# Editing an antibody against an HsdM methyltransferase

A tyrosine on a helix, its ring able to meet greasy side chains and its hydroxyl able to hydrogen-bond, marks this site on an Escherichia coli HsdM family class I SAM-dependent methyltransferase. The binder is an antibody Fv. All structures and binding effects described here come from computational prediction, with no laboratory measurement behind them.

Target sequence, possibly a single domain: TKYDFILTNPPFGKKSGWDNIHIDTHYKGPNLDYYFLEHVIDSLAVNGKAAIILPERFLYDVSKECITLKDKIFQNYNLDCILSIPSGALLPYTAVKLCILFISNPGPTDRIFFYNLNNGEKYSRTNLSLINI

Starting antibody: VH: EVQLVESGGGLVQPGGSLRLSCAASGFTDSLFIIHWVRQAPGKGLEWVASILWYNGEKYYADSVKGRFTISADTSKNTAYLQMNSLRAEDTAVYYCARVNILLVYRGFDYWGQGTLVTVSS VL: DIQMTQSPSSLSASVGDRVTITCRASQSISVLLAWYQQKPGKAPKLLIYSASSLQSGVPSRFSGSRSGTDFTLTISSLQPEDFATYYCQQISSAVTWTFGQGTKVEIK

Here is the predicted structure of the unmutated complex.
Amino acid sequence: TKYDFILTNPPFGKKSGWDNIHIDTHYKGPNLDYYFLEHVIDSLAVNGKAAIILPERFLYDVSKECITLKDKIFQNYNLDCILSIPSGALLPYTAVKLCILFISNPGPTDRIFFYNLNNGEKYSRTNLSLINI
Amino acid sequence: EVQLVESGGGLVQPGGSLRLSCAASGFTDSLFIIHWVRQAPGKGLEWVASILWYNGEKYYADSVKGRFTISADTSKNTAYLQMNSLRAEDTAVYYCARVNILLVYRGFDYWGQGTLVTVSS
Amino acid sequence: DIQMTQSPSSLSASVGDRVTITCRASQSISVLLAWYQQKPGKAPKLLIYSASSLQSGVPSRFSGSRSGTDFTLTISSLQPEDFATYYCQQISSAVTWTFGQGTKVEIK
Repeated sequence: TKYDFILTNPPFGKKSGWDNIHIDTHYKGPNLDYYFLEHVIDSLAVNGKAAIILPERFLYDVSKECITLKDKIFQNYNLDCILSIPSGALLPYTAVKLCILFISNPGPTDRIFFYNLNNGEKYSRTNLSLINI
Repeated sequence: EVQLVESGGGLVQPGGSLRLSCAASGFTDSLFIIHWVRQAPGKGLEWVASILWYNGEKYYADSVKGRFTISADTSKNTAYLQMNSLRAEDTAVYYCARVNILLVYRGFDYWGQGTLVTVSS
Repeated sequence: DIQMTQSPSSLSASVGDRVTITCRASQSISVLLAWYQQKPGKAPKLLIYSASSLQSGVPSRFSGSRSGTDFTLTISSLQPEDFATYYCQQISSAVTWTFGQGTKVEIK
């Protein structure tokens, strides 16, 4: 089934705790959040848009499975924007440093807008960056 | 026109200090890592330190840990390497280099020209 | 720690020769290896990333390959501008970066 809009905050952690998941993806790594990321992009209709919350480590994860997933996204979808969320913004729910990816179908990804939100102690000026792929 | 330019190298006595600068120009993004890589005369390349530009995380090679400090001034688009307690084996050309954090697996795509540090009595 | 053993340390070759340089990782690094060219007095220049992907602007006579933990840089027909020192670099750790000791390619 294809969707025009997807908004999700997927479960994080290791896939081993989710043995009964029946999601047909090409991602074969251990990270549950990356499984859901691939499912999200596979579920986008043409001109579909998604926002997905992920651990910020995704940005610099060099595992083979993450690189494959990043390449799939950059080649076939438009990673429009990355929003870096201030540390501790979702306490006590999680202490994990998070970002939000905004993805649209179709790609490719040429330019990514990066917004780095400051923490609330120093009322933020949004730091905007334009990243070429 | 993307450029990295190192400066601040020179002659210094053992035990002395020196601060290197790496000025970035032509870059408009903040999702990159700045590295310092050094090369002793006639020797190979050795990674020294790294800083993630957007969040300030820092990493050091064991050979320099406790003596060198990497930093950045984002308002000046400049990274620094503060080198303290210098030793003869720190004599090298020091390069700065960068990589896009999303594409770190693609290696170091921009390098400066290098600046020479000589530690000698 | 991951060690990169590069061989040979130097070689002599003539223009037109096929040149092969090898880099061995002490443990699996998947395809996370880059090759650099460095000419005297210049900064290194990236040639190959991800073991076999050619960097933009690099001539097609350069190629890279992998067999397990053995990585190879090949220059199919050596040109005068290719006399330089070549380094491999592992990138399997996002926070540590290990270079091979280098291979100097000299004119015969």

Residues are numbered sequentially along each chain. Each step is compared with the parent, the best design so far.

## 1. Heavy-chain Leu31 to Asp, Ile101 to Phe and Tyr105 to Val

Leu31 in CDR-H1 rests against target Phe114. In CDR-H3, Ile101 meets target Tyr60, while Tyr105 touches target Ile67 and hydrogen-bonds to Asp71.

The combination underperforms badly in silico and yields no reliable pose. Charge beside an aromatic ring, added bulk or the missing hydroxyl could each be responsible.

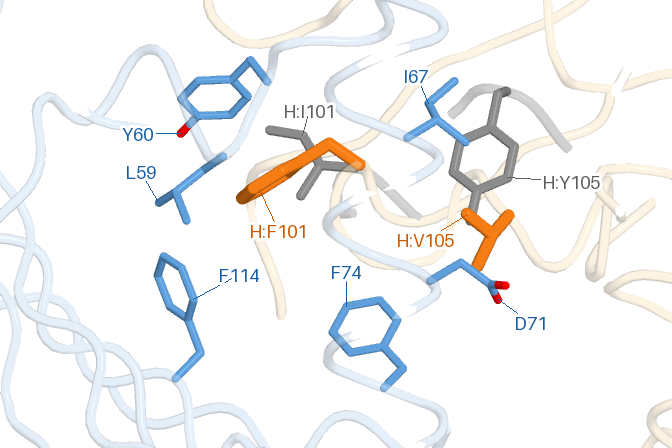
Heavy-chain Ile101 to Phe and Tyr105 to Val near target Tyr60, Ile67 and Asp71, with old side chains gray, new ones orange and target residues blue. Here and below, any dashes link polar atoms that lie close in one sampled model; only those that persist from model to model count as bonds in the text.

## 2. Heavy-chain Arg106 to Met

Arg106 in CDR-H3 only grazes target Asp71.

Methionine is predicted to be severely damaging, leaving the antibody's placement uncertain. So faint a contact explains little, though arginine may complement the nearby negative charge or support the loop.

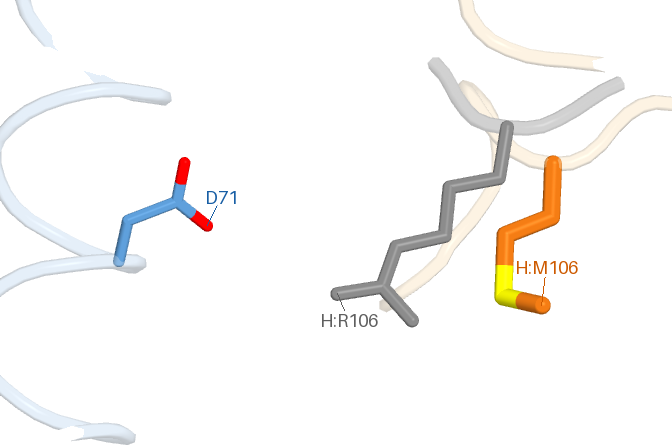
Heavy-chain Arg106 to Met beside target Asp71.

## 3. Heavy-chain Leu31 to Met, Ile101 to His and Leu102 to Trp

Leu31 contacts target Phe114 and Ile101 contacts target Tyr60. Leu102, in CDR-H3, sits among target Leu59, Phe74, Ile82 and Ile131.

This variant falls far below the parent in silico, without a trustworthy pose. Tryptophan may overfill the hydrophobic pocket, but its effect cannot be separated from the others.

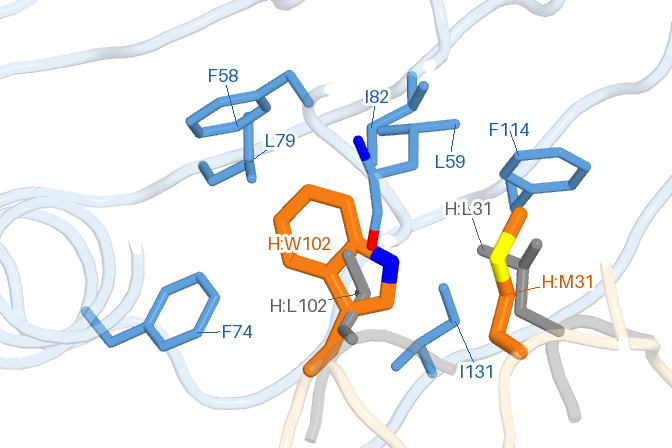
Heavy-chain Leu102 to Trp and Leu31 to Met, with target Leu59, Phe74, Ile82, Phe114 and Ile131.

## 4. Heavy-chain Leu103 to Arg

Leu103 in CDR-H3 lies against target Phe74 and Ile133.

The edit is predicted to be tolerated, with no clear gain, so the parent stays. Arginine keeps both contacts, probably because its hydrocarbon stem can stand in for leucine.

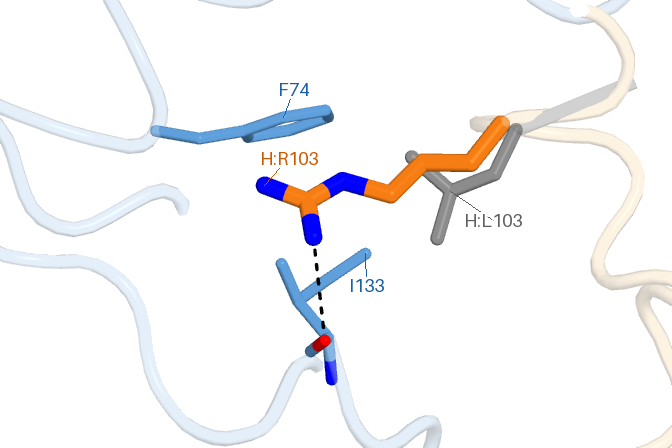
Heavy-chain Leu103 to Arg near target Phe74 and Ile133.

## 5. Heavy-chain Leu102 to Tyr

Leu102 occupies the pocket lined by target Leu59, Phe74, Ile82 and Ile131.

Tyrosine underperforms by a wide margin in silico, and no dependable pose emerges. A rigid ring with a polar tip probably fits this greasy space poorly.

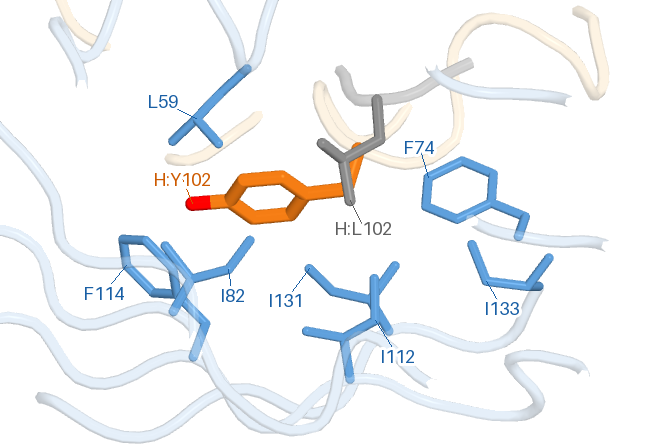
Heavy-chain Leu102 to Tyr among target Leu59, Phe74, Ile82 and Ile131.

## 6. Heavy-chain Leu102 to Val

The same leucine, with the same pocket contacts, gives way to a smaller hydrophobic residue.

Valine is predicted to be damaging, though less so than tyrosine, and the pose is again uncertain. It may be too short, suggesting that the pocket selects for shape as well as hydrophobicity.

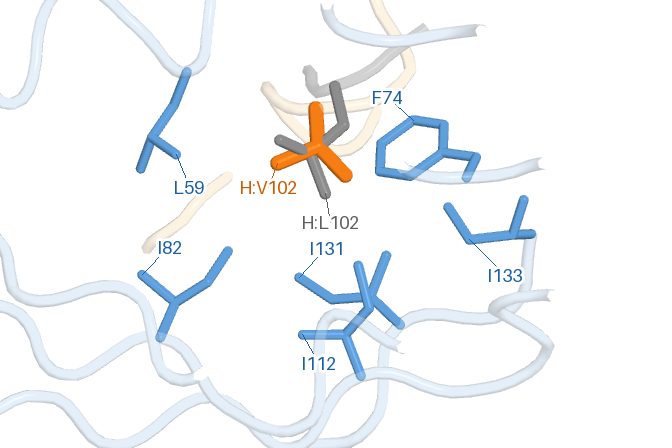
Heavy-chain Leu102 to Val among target Leu59, Phe74, Ile82 and Ile131.

## 7. Heavy-chain Leu31 to Ile, Tyr54 to Phe and Asn100 to Arg

Leu31 touches target Phe114. Tyr54 in CDR-H2 lies against target Glu56 and Phe114, hydrogen-bonds to Glu56 and makes a backbone hydrogen bond with Asn116. Asn100 in CDR-H3 brushes target Ile131.

Together, the edits outperform the parent in silico, and all are carried forward.

The pose shifts. Ile31 adds target Ser129 and Ile131 to its contacts. Phe54 gives up the Glu56 hydrogen bond but gains target Leu59 and Tyr60, while Arg100 bonds to the backbone of target Asn132. Heavy-chain Thr28 also bonds to Asn132, heavy-chain Ser30 pairs backbones with target Leu130, and Leu102 loses target Ile82. Broader contact along this strand may explain the gain, but no single edit can be credited.

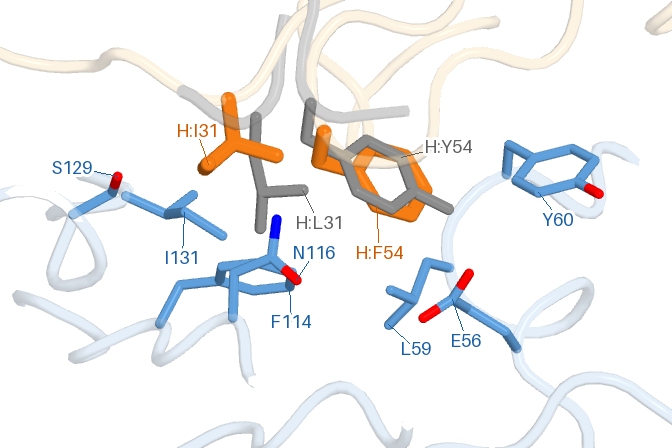
Heavy-chain Tyr54 to Phe and Leu31 to Ile, with target Glu56, Tyr60, Phe114, Ser129 and Ile131.

## 8. Heavy-chain Ser30 to Asp

Ser30 in CDR-H1 hydrogen-bonds to target Ser129 and pairs backbones with Leu130.

Aspartate is predicted to be tolerated but brings no advantage and is not kept. It only skims target Thr126 and Ser129, and heavy-chain Thr28 and Asp29 lose contacts. Why these losses cost so little is unclear.

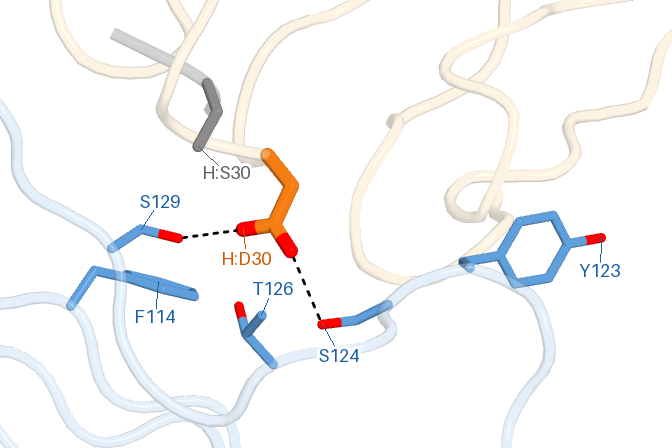
Heavy-chain Ser30 to Asp near target Thr126 and Ser129, with the old binder laid onto the new pose.

## 9. Heavy-chain Val104 to Pro

Val104 in CDR-H3 nestles against target Tyr60 and Val62.

Proline is predicted to be advantageous and joins the parent. It keeps both contacts, while heavy-chain Leu102 gains a backbone hydrogen bond with target Lys70 and Ile101 leaves target Tyr60. Proline restricts the backbone, so it may hold the loop in a favorable shape.

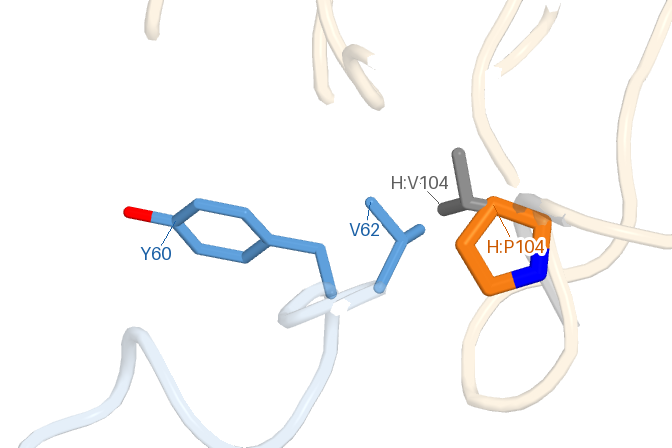
Heavy-chain Val104 to Pro beside target Tyr60 and Val62.

## 10. Heavy-chain Leu103 to Phe

In the current parent, Leu103 contacts only target Ile133.

The variant outperforms in silico and becomes the parent. Phe103 reaches both target Phe74 and Ile133, plausibly because its broad ring spans them. Nearby, heavy-chain Ile101 trades target Leu59 and Ile131 for Tyr60, and Leu102 loses a backbone bond with Leu59.

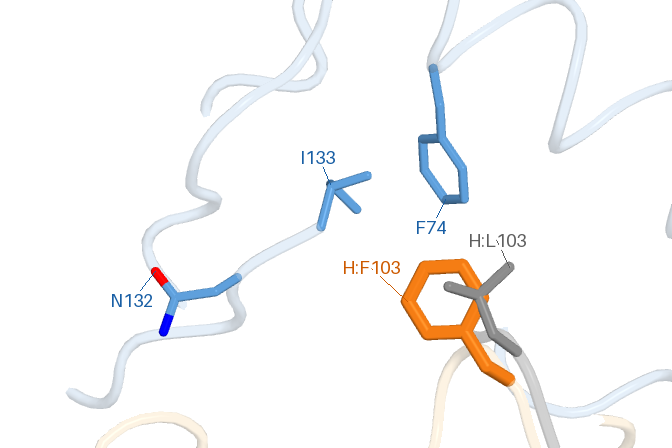
Heavy-chain Leu103 to Phe near target Phe74, Asn132 and Ile133.

## 11. Heavy-chain Ser30 to Asp

Ser30 now holds the target through its backbone pairing with Leu130.

The result is level with the parent in silico, and serine stays. Asp30 preserves the pairing, although heavy-chain Asp29 loses target Ile131. Both tests of this edit alone suggest that the serine side chain contributes little.

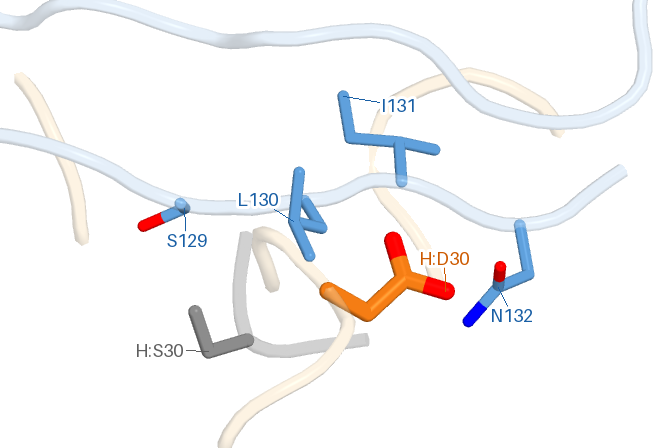
Heavy-chain Ser30 to Asp beside target Ser129, Leu130 and Ile131.

## 12. Heavy-chain Leu52 to Val

Leu52 in CDR-H2 leans on target Tyr60.

The shorter residue underperforms in silico and is dropped. Val52 still touches Tyr60, and heavy-chain Ile33 joins it, but light-chain Ala94 loses that tyrosine and light-chain Leu32 loses target Val62. The Ser30 backbone pairing also disappears. Shortening the side chain may change how the whole antibody sits.

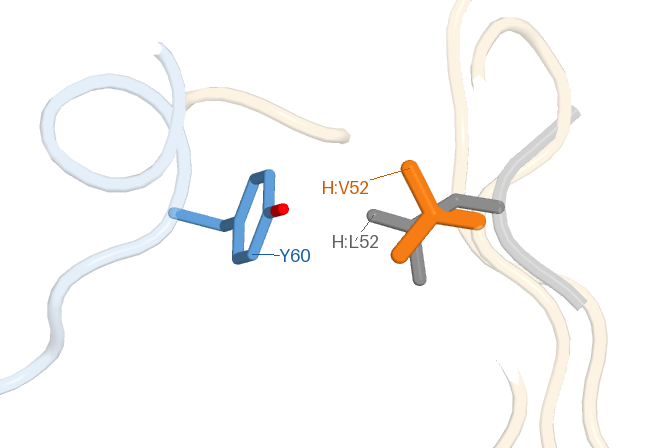
Heavy-chain Leu52 to Val beside target Tyr60.

## 13. Heavy-chain Arg100 to Thr

Arg100 hydrogen-bonds to the backbone of target Asn132.

Threonine is predicted to be highly damaging, with no credible pose. It probably cannot reach that backbone. This shows that arginine matters to the present model, without proving that it alone drove step 7.

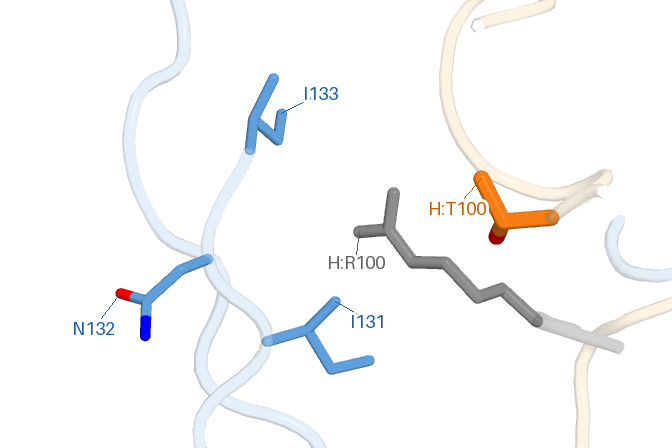
Heavy-chain Arg100 to Thr near target Ile131, Asn132 and Ile133.

## 14. Heavy-chain Ser30 to Asp, light-chain Ser93 to Asn and Ala94 to Ile

Ser30 pairs with target Leu130. In CDR-L3, Ser93 grazes target Val62 and Ala94 touches target Tyr60.

In silico, the set underperforms sharply. Asp30 moves to target Phe114, Asn93 makes no consistent contact, and Ile94 stays on Tyr60. Heavy-chain Ile31, Leu102 and Pro104 lose target Ser129, Ile131 and Tyr60, respectively. Since Asp30 alone is tolerated, suspicion falls on the light-chain edits or the combination, perhaps through crowding at Tyr60.

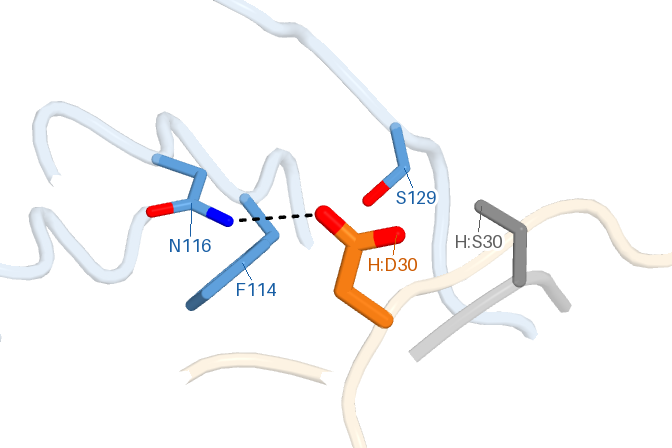
Heavy-chain Ser30 to Asp near target Phe114, Asn116 and Ser129, with the old binder laid onto the new pose.

## 15. Heavy-chain Phe54 to Tyr and Ile101 to Ser, light-chain Ile91 to Thr

Phe54 lies against target Glu56 and Phe114, with backbone hydrogen bonds to Asn116 and Asn118. Ile101 contacts target Tyr60, and Ile91 in CDR-L3 brushes target Val62.

These more polar replacements are predicted to be very damaging together. Tyr54 adds target Leu59 but loses the Asn118 bond, and Ser101 and Thr91 make only glancing contacts. Heavy-chain Glu57 loses its hydrogen bond to Tyr60, and the Ser30 pairing breaks. Reduced hydrophobic contact is a plausible cause, though no edit is isolated.

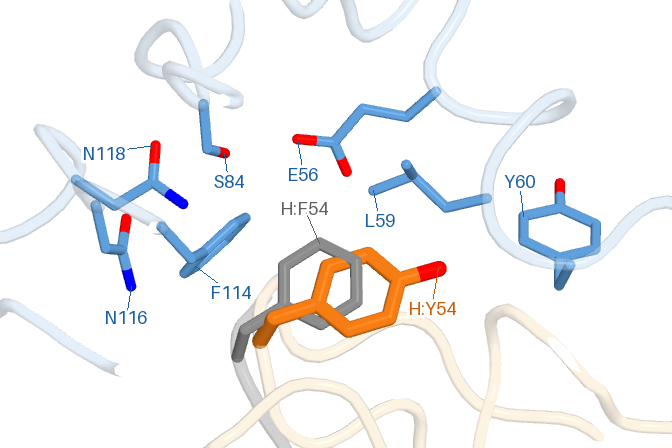
Heavy-chain Phe54 to Tyr, with target Glu56, Leu59, Phe114, Asn116 and Asn118.

## 16. Heavy-chain Phe103 to Ile

Phe103 spans target Phe74 and Ile133.

Isoleucine trails the parent by a large margin in silico. It keeps Phe74 but loses Ile133, while the Ser30 pairing and Pro104's contact with target Tyr60 vanish. Leucine, arginine and phenylalanine all reach Ile133, so isoleucine's compact shape, branched close to the backbone, may be the problem.

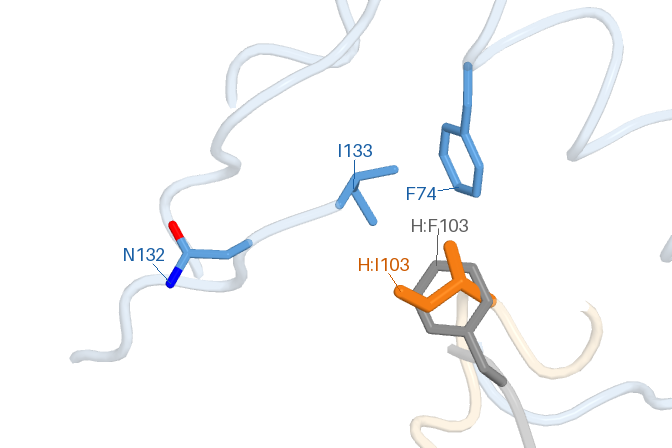
Heavy-chain Phe103 to Ile near target Phe74, Asn132 and Ile133.

## What the predictions favor

The best design comes from step 10 and carries heavy-chain Ile31, Phe54, Arg100, Phe103 and Pro104. It far outperforms the starting antibody in silico, although its predicted interface is only moderately confident.

Final antibody: VH: EVQLVESGGGLVQPGGSLRLSCAASGFTDSIFIIHWVRQAPGKGLEWVASILWFNGEKYYADSVKGRFTISADTSKNTAYLQMNSLRAEDTAVYYCARVRILFPYRGFDYWGQGTLVTVSS VL: DIQMTQSPSSLSASVGDRVTITCRASQSISVLLAWYQQKPGKAPKLLIYSASSLQSGVPSRFSGSRSGTDFTLTISSLQPEDFATYYCQQISSAVTWTFGQGTKVEIK

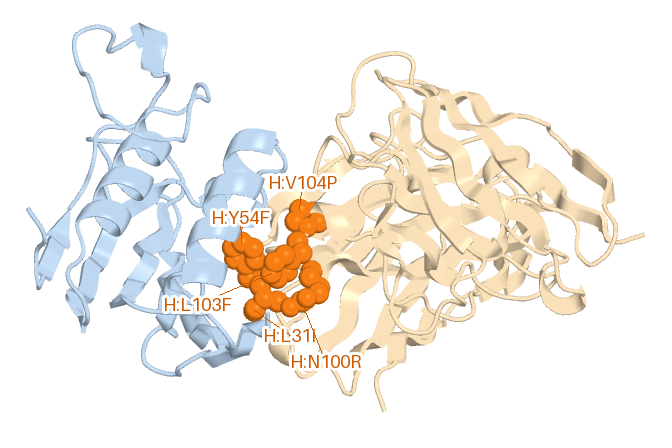
The final complex, target pale blue and binder pale orange, with side chains that differ from the start as orange spheres.

The predictions favor a closely fitted, hydrophobic CDR-H3. That means leucine at heavy-chain 102 against target Leu59 and Ile131, phenylalanine at 103 across Phe74 and Ile133, and proline at 104 against Tyr60 and Val62. Heavy-chain Leu52, Ile101 and light-chain Ala94 also surround Tyr60, while heavy-chain Ile31 and Phe54, tested only in combinations, cover target Phe114.

Among polar residues, the models favor heavy-chain Arg100 reaching the backbone of target Asn132 and Arg106 left in place. Heavy-chain position 30 accepts serine or aspartate. The single edits to avoid, all in the heavy chain, are tyrosine or valine at 102, isoleucine at 103, valine at 52, threonine at 100 and methionine at 106.